Client: The target is a DUF2384 domain-containing protein from Betaproteobacteria.

Target sequence: MTIIVKSTQKHLEGFTQWKTRLVKANPGARIKIVREGAHPAVLVTASEHFGIPRNLFARLLGISPATSERKIKAGILLGQTETERLERIALIENEAERVFGTPNMARDWLTKNNTALGATPLSMMDTETGAGEVRKVLSSIAYGGAV

Starting minibinder: MSPEERAFMRELMRRGREALRRLGPFSPEEERYYLSYLKRVGRYGYDDLDDAIRAFRERVRRYRRR

Here is the predicted structure of the unmutated complex.
């Protein structure tokens, strides 16, 4: 029965696995993944991965903490808007990994205040504009100069 | 450039050269490449010197072969 319990856990994709799937997917497959909605396990494990309390991380995704906890408990898929924000965070973290060379440094960069941005990069990714500024900084580090 | 930013960059580049000597040897072209990257990390990446140098060392270790 332990294997069956672990098999149930195997059906619950975590943030790192979910990110890898998105990164490897062609554009059409990526769109389908987002439209289906992420399992709330992705939110839980992303919160743990970034070291952000679940209530604050839910708000970053545009979902109230109360609704988030209900979805977690019931296993209800996240909405498309929340999933798009998760996708944005996942893809930008992958870009940061390429820029800084390791997953640990990328995660650290995303969660620490950055004077060039005036905020933590992660906190800016609740909007397309904020994410755009984060990507511009990463591009500047990778390729040099202002764009 | 403010005097504070100039002092930060001077110290960053000094510590970066020390890191390259410890991780090396590197060709002059490799050093130029890595130090150019370090300048951008200092300008756009990390506010803290220790974090910037840690990120730099991790990048150099990962890509020291060319």
């Amino acid at each position: 029965m332990t294997i069956i319990v672990k098999s149930t856990q195997k059906h619950l994709e975590g943030f790192t696995q979910w990110k890898t799937r998105l990164v490897k997917a062609n554009p059409g497959a990526r769109i389908k993944i987002v439209r289906e909605g992420a399992h709330p396990a992705v939110l839980v494990t992303a919160s743990e991965h970034f070291g952000i309390p679940r209530n604050l991380f839910a708000r970053l995704l545009g979902i109230s903490p109360a609704t988030s906890e209900r979805k977690i408990k019931a296993g209800i898929l996240l909405g498309q808007t929340e999933t798009e924000r998760l996708e944005r965070i996942a893809l930008i973290e992958n870009e940061a990994e390429r820029v800084f060379g390791t997953p640990n440094m990328a995660r650290d960069w995303l969660t620490k205040n950055n004077t060039a941005l005036g905020a933590t990069p992660l906190s800016m990714m609740d909007t397309e504009t904020g994410a755009g500024e984060v990507r511009k900084v990463l591009s500047s580090i990778a390729y040099g100069g202002a764009v | 450039m403010s005097p504070e930013e100039r002092a930060f960059m001077r110290e960053l580049m000094r510590r970066g050269r020390e890191a390259l000597r410890r991780l090396g040897p590197f060709s002059p072209e490799e050093e130029r490449y890595y130090l150019s990257y370090l300048k951008r990390v200092g300008r756009y990446g990390y506010d803290d010197l220790d974090d910037a140098i840690r990120a730099f060392r991790e990048r150099v270790r990962r890509y020291r072969r060319r």

Consultant: All structures and effects on binding discussed here are computer predictions, not measurements.

Client: How does the binder fare with Arg54Met and Ala55Ile together, in helix 3?

Consultant: This mutant ranks lower, so the starting design remains the current lead. Arg54 forms a salt bridge with target Asp108, while Ala55 just grazes target Phe100 and Met105. The mutant has no reliable placement, so the cost could be lost charge pairing, crowding or both.

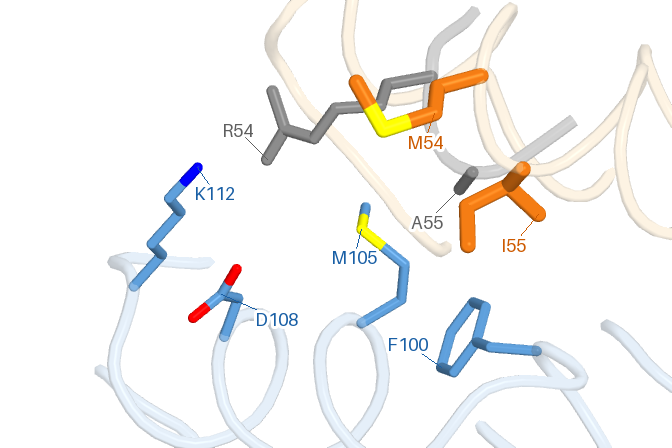
Arg54Met and Ala55Ile near target Phe100, Met105, Asp108 and Lys112, with old side chains gray, new ones orange and target residues blue. Only one of the repeated predictions is pictured each time, with dashes for its possible hydrogen bonds; the description keeps to bonds found in a majority of the models.

Client: What about Gly45Tyr, in helix 2?

Consultant: It ranks far lower and is dropped. The backbone of Gly45 hydrogen-bonds to target Trp109 and Asn114. No dependable complex emerges with tyrosine, probably because such a close backbone approach leaves no room for a ring.

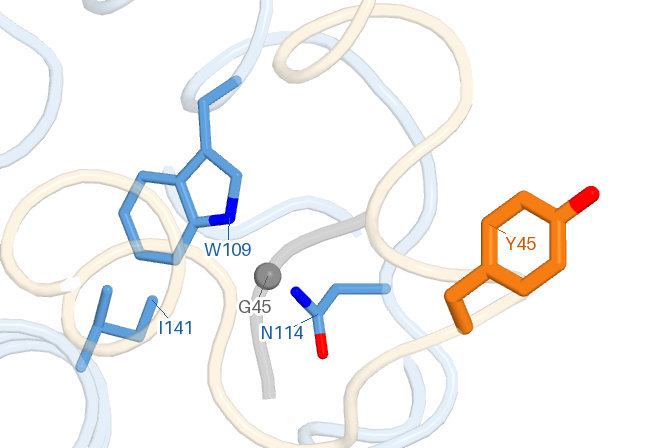
Gly45Tyr, overlaid on the earlier design's pose, with target Trp109, Asn114 and Ile141.

Client: And Arg62Ala, in helix 3?

Consultant: That is predicted to strengthen binding greatly, and it becomes the current lead. Alanine still rests against target Gly101, though arginine's hydrogen bond to that backbone is gone. Elsewhere, binder Tyr46 trades its contacts with target Met105 for a hydrogen bond to Asp108, and binder Arg59 loses its bond to the target's Arg98 backbone. A small side chain may settle more easily against this target loop, but the contacts alone don't explain so large a gain.

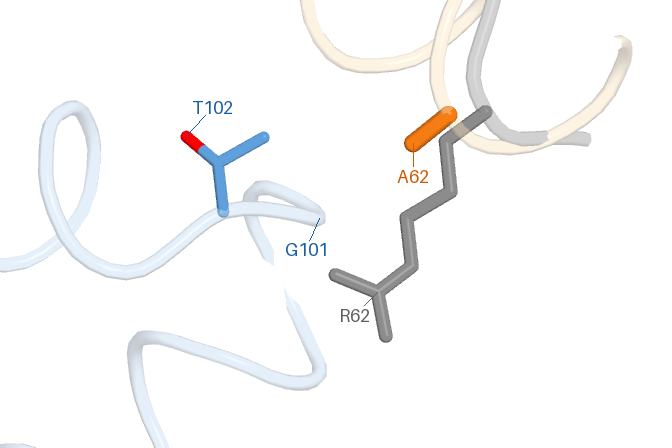
Arg62Ala beside target Gly101 and Thr102.

Client: What does Tyr37Ile do in helix 2?

Consultant: It is predicted to weaken binding sharply, so tyrosine stays. Tyr37 lies against target Ile141 and hydrogen-bonds to the backbone of target Val99. The mutant's position is uncertain, but isoleucine, shorter and without a hydroxyl, presumably cannot do both jobs.

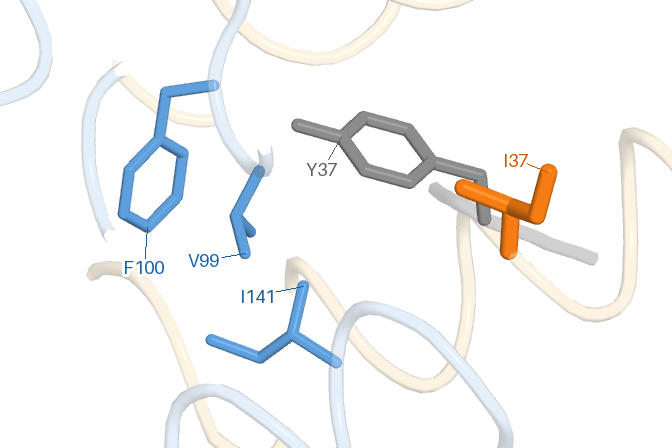
Tyr37Ile with target Val99, Phe100 and Ile141.

Client: Suppose Tyr37Trp is paired with Tyr46Trp, in the loop after helix 2?

Consultant: The pair ranks lower and is set aside. Trp37 touches target Phe100 and Ile141, and Trp46 touches target Phe100, Met105, Asp108 and Trp109. However, the tyrosines' hydrogen bonds to target Val99 and Asp108 disappear. Broader packing apparently fails to compensate, though neither mutation can be blamed individually.

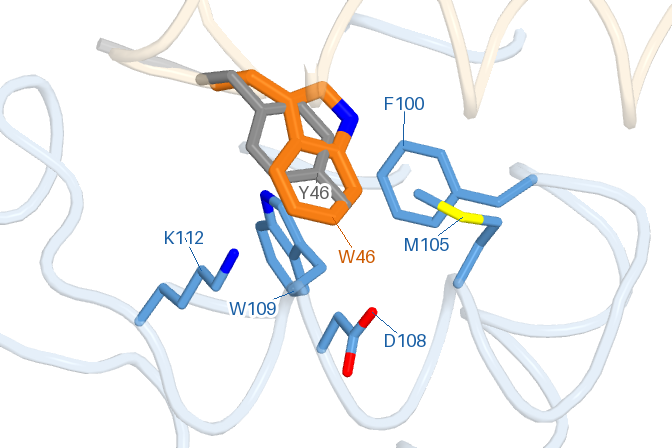
Tyr46Trp among target Phe100, Met105, Asp108, Trp109 and Lys112.

Client: How about Lys39Tyr, in helix 2?

Consultant: It ranks lower, leaving the current lead unchanged. Lys39 has no lasting contact with the target, and tyrosine only brushes target Val147. Meanwhile, binder Ala62 loses its contact with target Gly101, which may account for the drop.

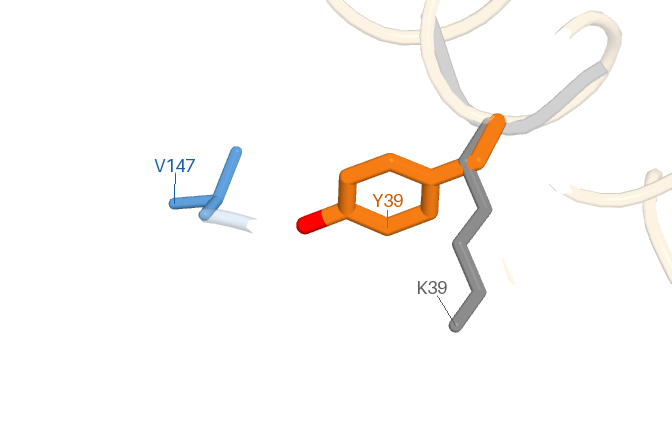
Lys39Tyr near target Val147.

Client: And Lys39Tyr combined with Arg59Tyr, in helix 3?

Consultant: This mutant ranks higher, and both mutations enter the current lead. Tyr39 makes no persistent contact. Tyr59 gives up arginine's hydrogen bond to the target's Val99 backbone but still packs against Phe100. Since Lys39Tyr alone ranks lower, the gain points to Arg59Tyr, perhaps because an aromatic ring suits that nonpolar neighbor better than a charged group does.

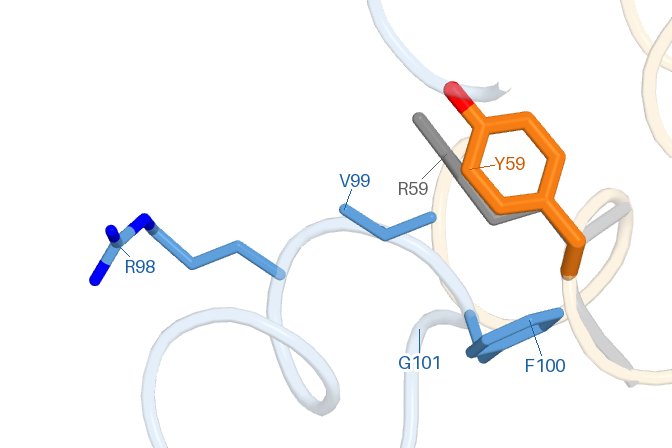
Arg59Tyr beside target Arg98, Val99, Phe100 and Gly101.

Client: What happens with Arg40Asp, in helix 2, plus Tyr59Arg?

Consultant: Predicted binding weakens greatly, and neither is kept. Arg40 hydrogen-bonds to the target's Ile141 backbone and lies against Ile141 and Gly144. Aspartate is shorter and oppositely charged, probably a poor match for backbone carbonyls at a helix end. But the mutant also removes the Tyr59 ring from target Phe100 and yields no trustworthy pose, so the effects can't be separated.

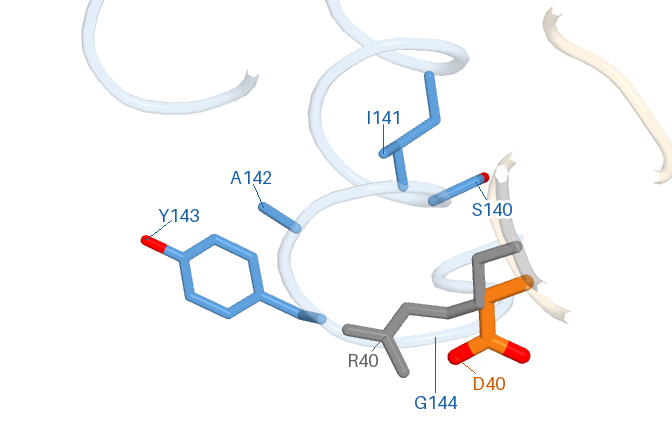
Arg40Asp, overlaid on the earlier design's pose, with target Ser140 through Gly144.

Client: What about Arg40Pro with Asp47Glu, in the binder's loop?

Consultant: That ranks far lower too and is discarded. Its binding arrangement is unresolved. Proline cannot supply arginine's hydrogen bond and may distort helix 2, while the longer glutamate could upset the hydrogen bonds from Asp47 to target Thr115. Either might contribute.

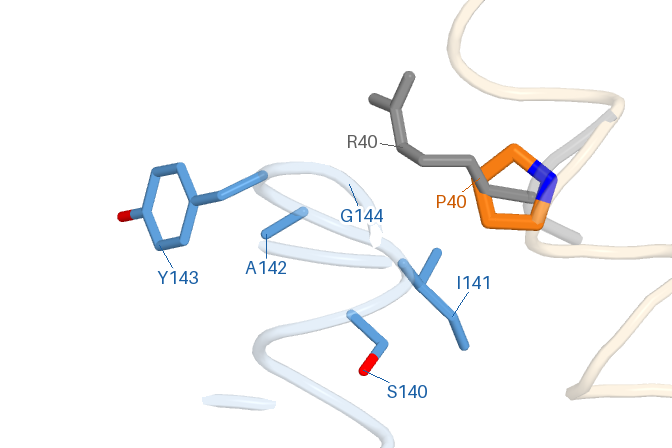
Arg40Pro, superimposed on the earlier design's pose, with target Ser140 through Gly144.

Client: Does Ser36Asp, in helix 2, change anything?

Consultant: The ranking is about the same, and serine stays. Neither residue holds a steady contact with the target, which likely explains why the added charge matters little.

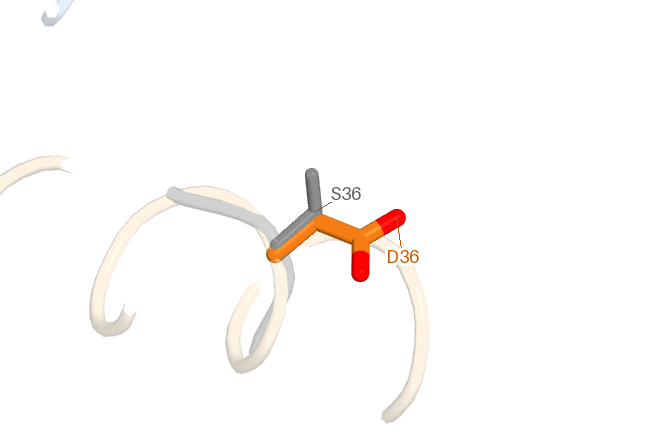
Ser36Asp, with no target residue close enough to be drawn.

Client: How does Ala55Ile do on its own?

Consultant: It ranks far below the current lead and is rejected. Isoleucine presses against target Phe100 and Met105, which alanine only skims, while binder Asp51 stops packing against target Lys112. The extra bulk may wedge helix 3 out of position, so added contact need not mean a better fit.

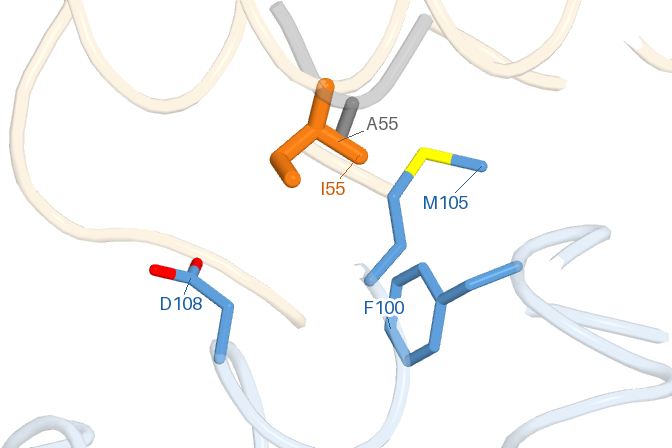
Ala55Ile with target Phe100, Met105 and Asp108.

Client: And Glu58Phe, further along helix 3?

Consultant: It is predicted to strengthen binding and joins the current lead. Both side chains pack against target Met105, but a nonpolar ring is plausibly the better partner for methionine. Binder Tyr63 also gains a hydrogen bond to the target's Arg98 backbone and a contact with Gly101, so some of the benefit may be indirect.

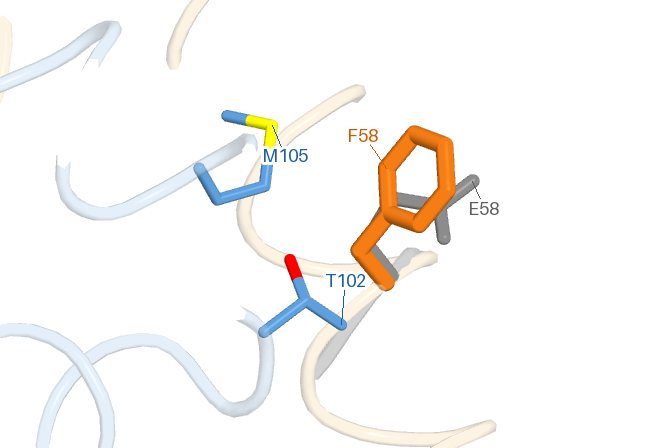
Glu58Phe beside target Thr102 and Met105.

Client: What does Tyr46Phe do?

Consultant: It ranks about level, so tyrosine is retained. Phenylalanine loses the hydrogen bonds to target Asp108 and the Trp109 backbone. It keeps the packing against target Phe100 and Trp109 and adds packing against Met105 and Asp108. That suggests the ring matters more here than the hydroxyl.

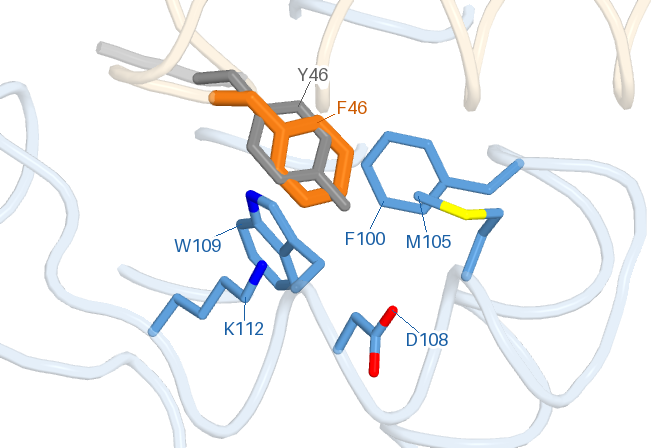
Tyr46Phe among target Phe100, Met105, Asp108, Trp109 and Lys112.

Client: How about Gly45Ala?

Consultant: This mutant ranks lower, and glycine stays. The backbone hydrogen bonds to target Trp109 and Asn114 survive, and alanine touches target Phe100 and Ile141, but binder Tyr46 loses its contact with Phe100. Even a methyl group seems to crowd this spot, consistent with the larger penalty for tyrosine.

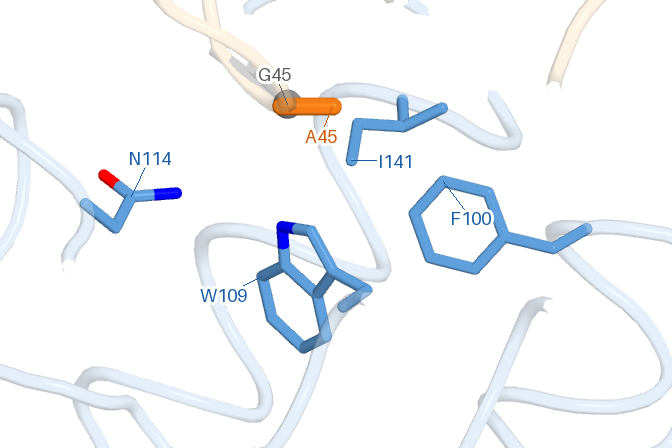
Gly45Ala with target Phe100, Trp109, Asn114 and Ile141.

Client: What about Arg40Met together with Arg54Lys?

Consultant: The pair is predicted to weaken binding greatly and is not adopted. In the current lead, Arg40 hydrogen-bonds to the backbone of target Ser140, Ile141 and Ala142, and Arg54 pairs with target Asp108. The mutant cannot be placed reliably. Methionine cannot donate those hydrogen bonds, whereas lysine at least keeps its charge, but this pair alone doesn't assign the blame.

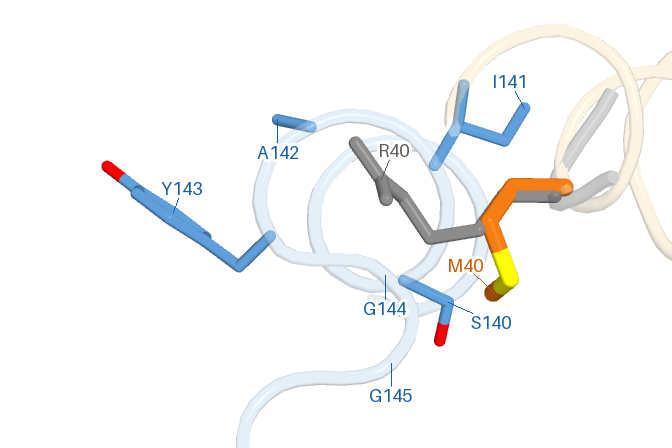
Arg40Met near target Ser140 through Gly145.

Client: And Arg54Lys alone?

Consultant: Predicted binding is essentially unchanged, and arginine stays. Lysine loses the salt bridge to target Asp108, but it also avoids the like charge of target Lys112 and packs against Met105, so the effects may cancel. This implicates Arg40Met in the previous mutant's fall.

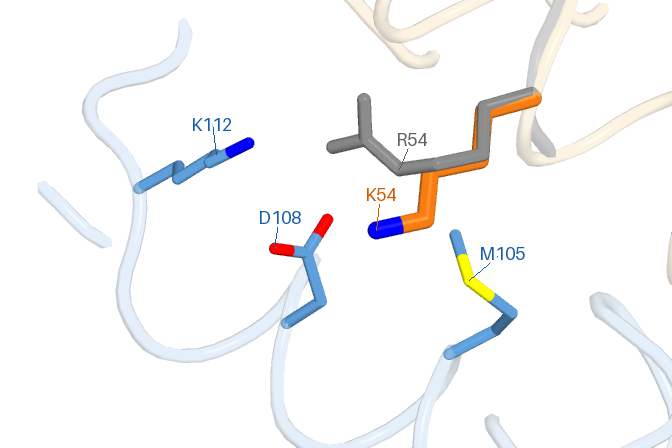
Arg54Lys with target Met105, Asp108 and Lys112.

Client: How does Tyr37Phe compare?

Consultant: It ranks lower and is left out. Without the hydroxyl, the hydrogen bond to target Val99 is lost, and the ring contacts target Phe100 instead of Ile141. Binder Tyr59 also loses its packing against Val99. Taken with the isoleucine and tryptophan mutants, this suggests that the hydroxyl anchors the ring in a useful position.

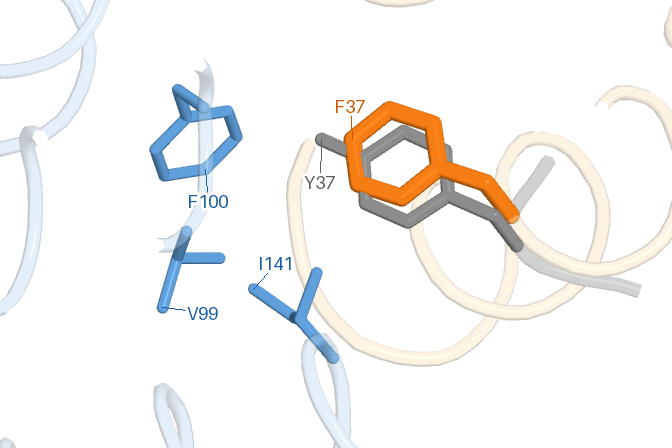
Tyr37Phe beside target Val99, Phe100 and Ile141.

Client: What happens with Asp47Ser?

Consultant: It roughly ties with the current lead, which keeps aspartate. Serine still hydrogen-bonds to target Thr115, though it loses the bond to that residue's backbone and the packing against Asn114 and Thr115. A short polar partner for the threonine may be enough.

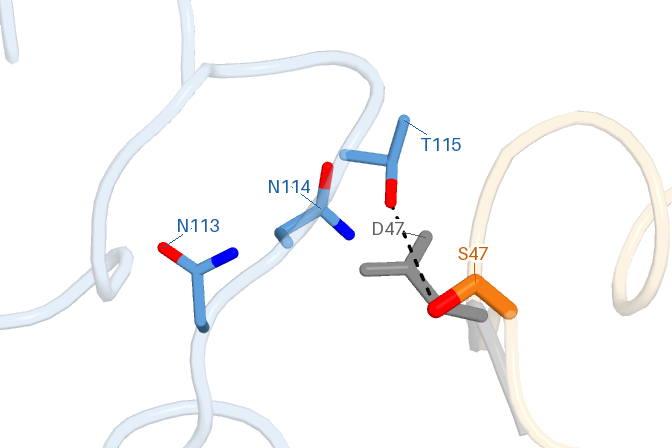
Asp47Ser near target Asn113, Asn114 and Thr115.

Client: And Ala55Thr?

Consultant: It ranks far lower, so alanine remains. Like isoleucine, threonine packs against target Phe100 and Met105, and here binder Tyr46 gains a hydrogen bond to the Met105 backbone. Since a polar and a nonpolar branched residue both fare badly, bulk or the poorer helix-forming tendency of such residues is the likely cause.

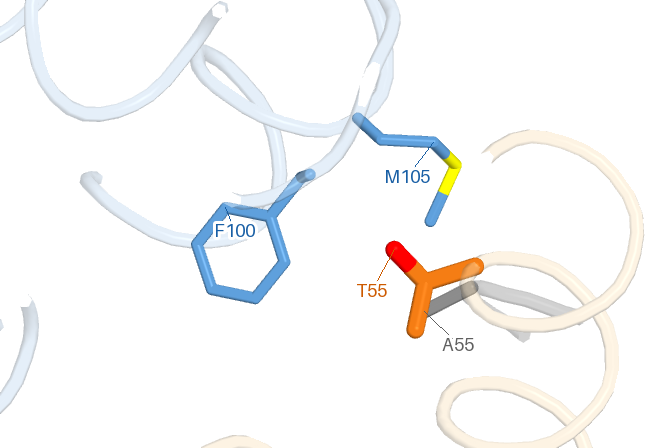
Ala55Thr with target Phe100 and Met105.

Client: Which design comes out best overall?

Consultant: The one carrying Lys39Tyr, Glu58Phe, Arg59Tyr and Arg62Ala. It ranks far higher than the start, and its interface is predicted with confidence.

Final sequence: MSPEERAFMRELMRRGREALRRLGPFSPEEERYYLSYLYRVGRYGYDDLDDAIRAFRFYVRAYRRR

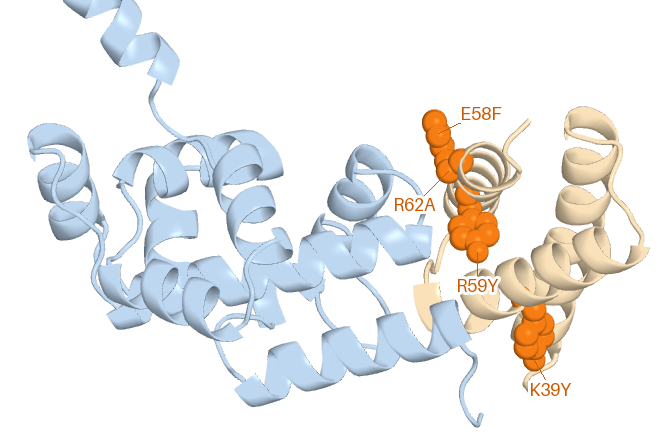
The whole final complex, with the target pale blue, the binder pale orange and side chains that differ from the start as orange spheres.

Client: So what does this target want from a binder?

Consultant: The predictions favor hydrogen bonds to the target's backbone, combined with aromatic packing around its Phe100, Met105, Trp109 and Ile141. On binder helix 2, that means tyrosine at 37 to reach target Val99, arginine at 40 to engage target Ser140 through Ala142, and glycine at 45 for a close approach. In the binder's loop, they favor tyrosine or phenylalanine at 46 and a short polar residue, aspartate or serine, at 47.

On helix 3, they favor alanine at 55 and 62, phenylalanine at 58 and tyrosine at 59, with either arginine or lysine at 54. Binder Tyr44, Asp51 and Tyr63 also make contacts, though no mutant tests them, and Tyr39 is carried along with no evidence of a benefit of its own.

The predictions argue against adding bulk at 45 or 55, replacing Arg40 or removing the Tyr37 hydroxyl. Extra packing appears to help only where there is room for it.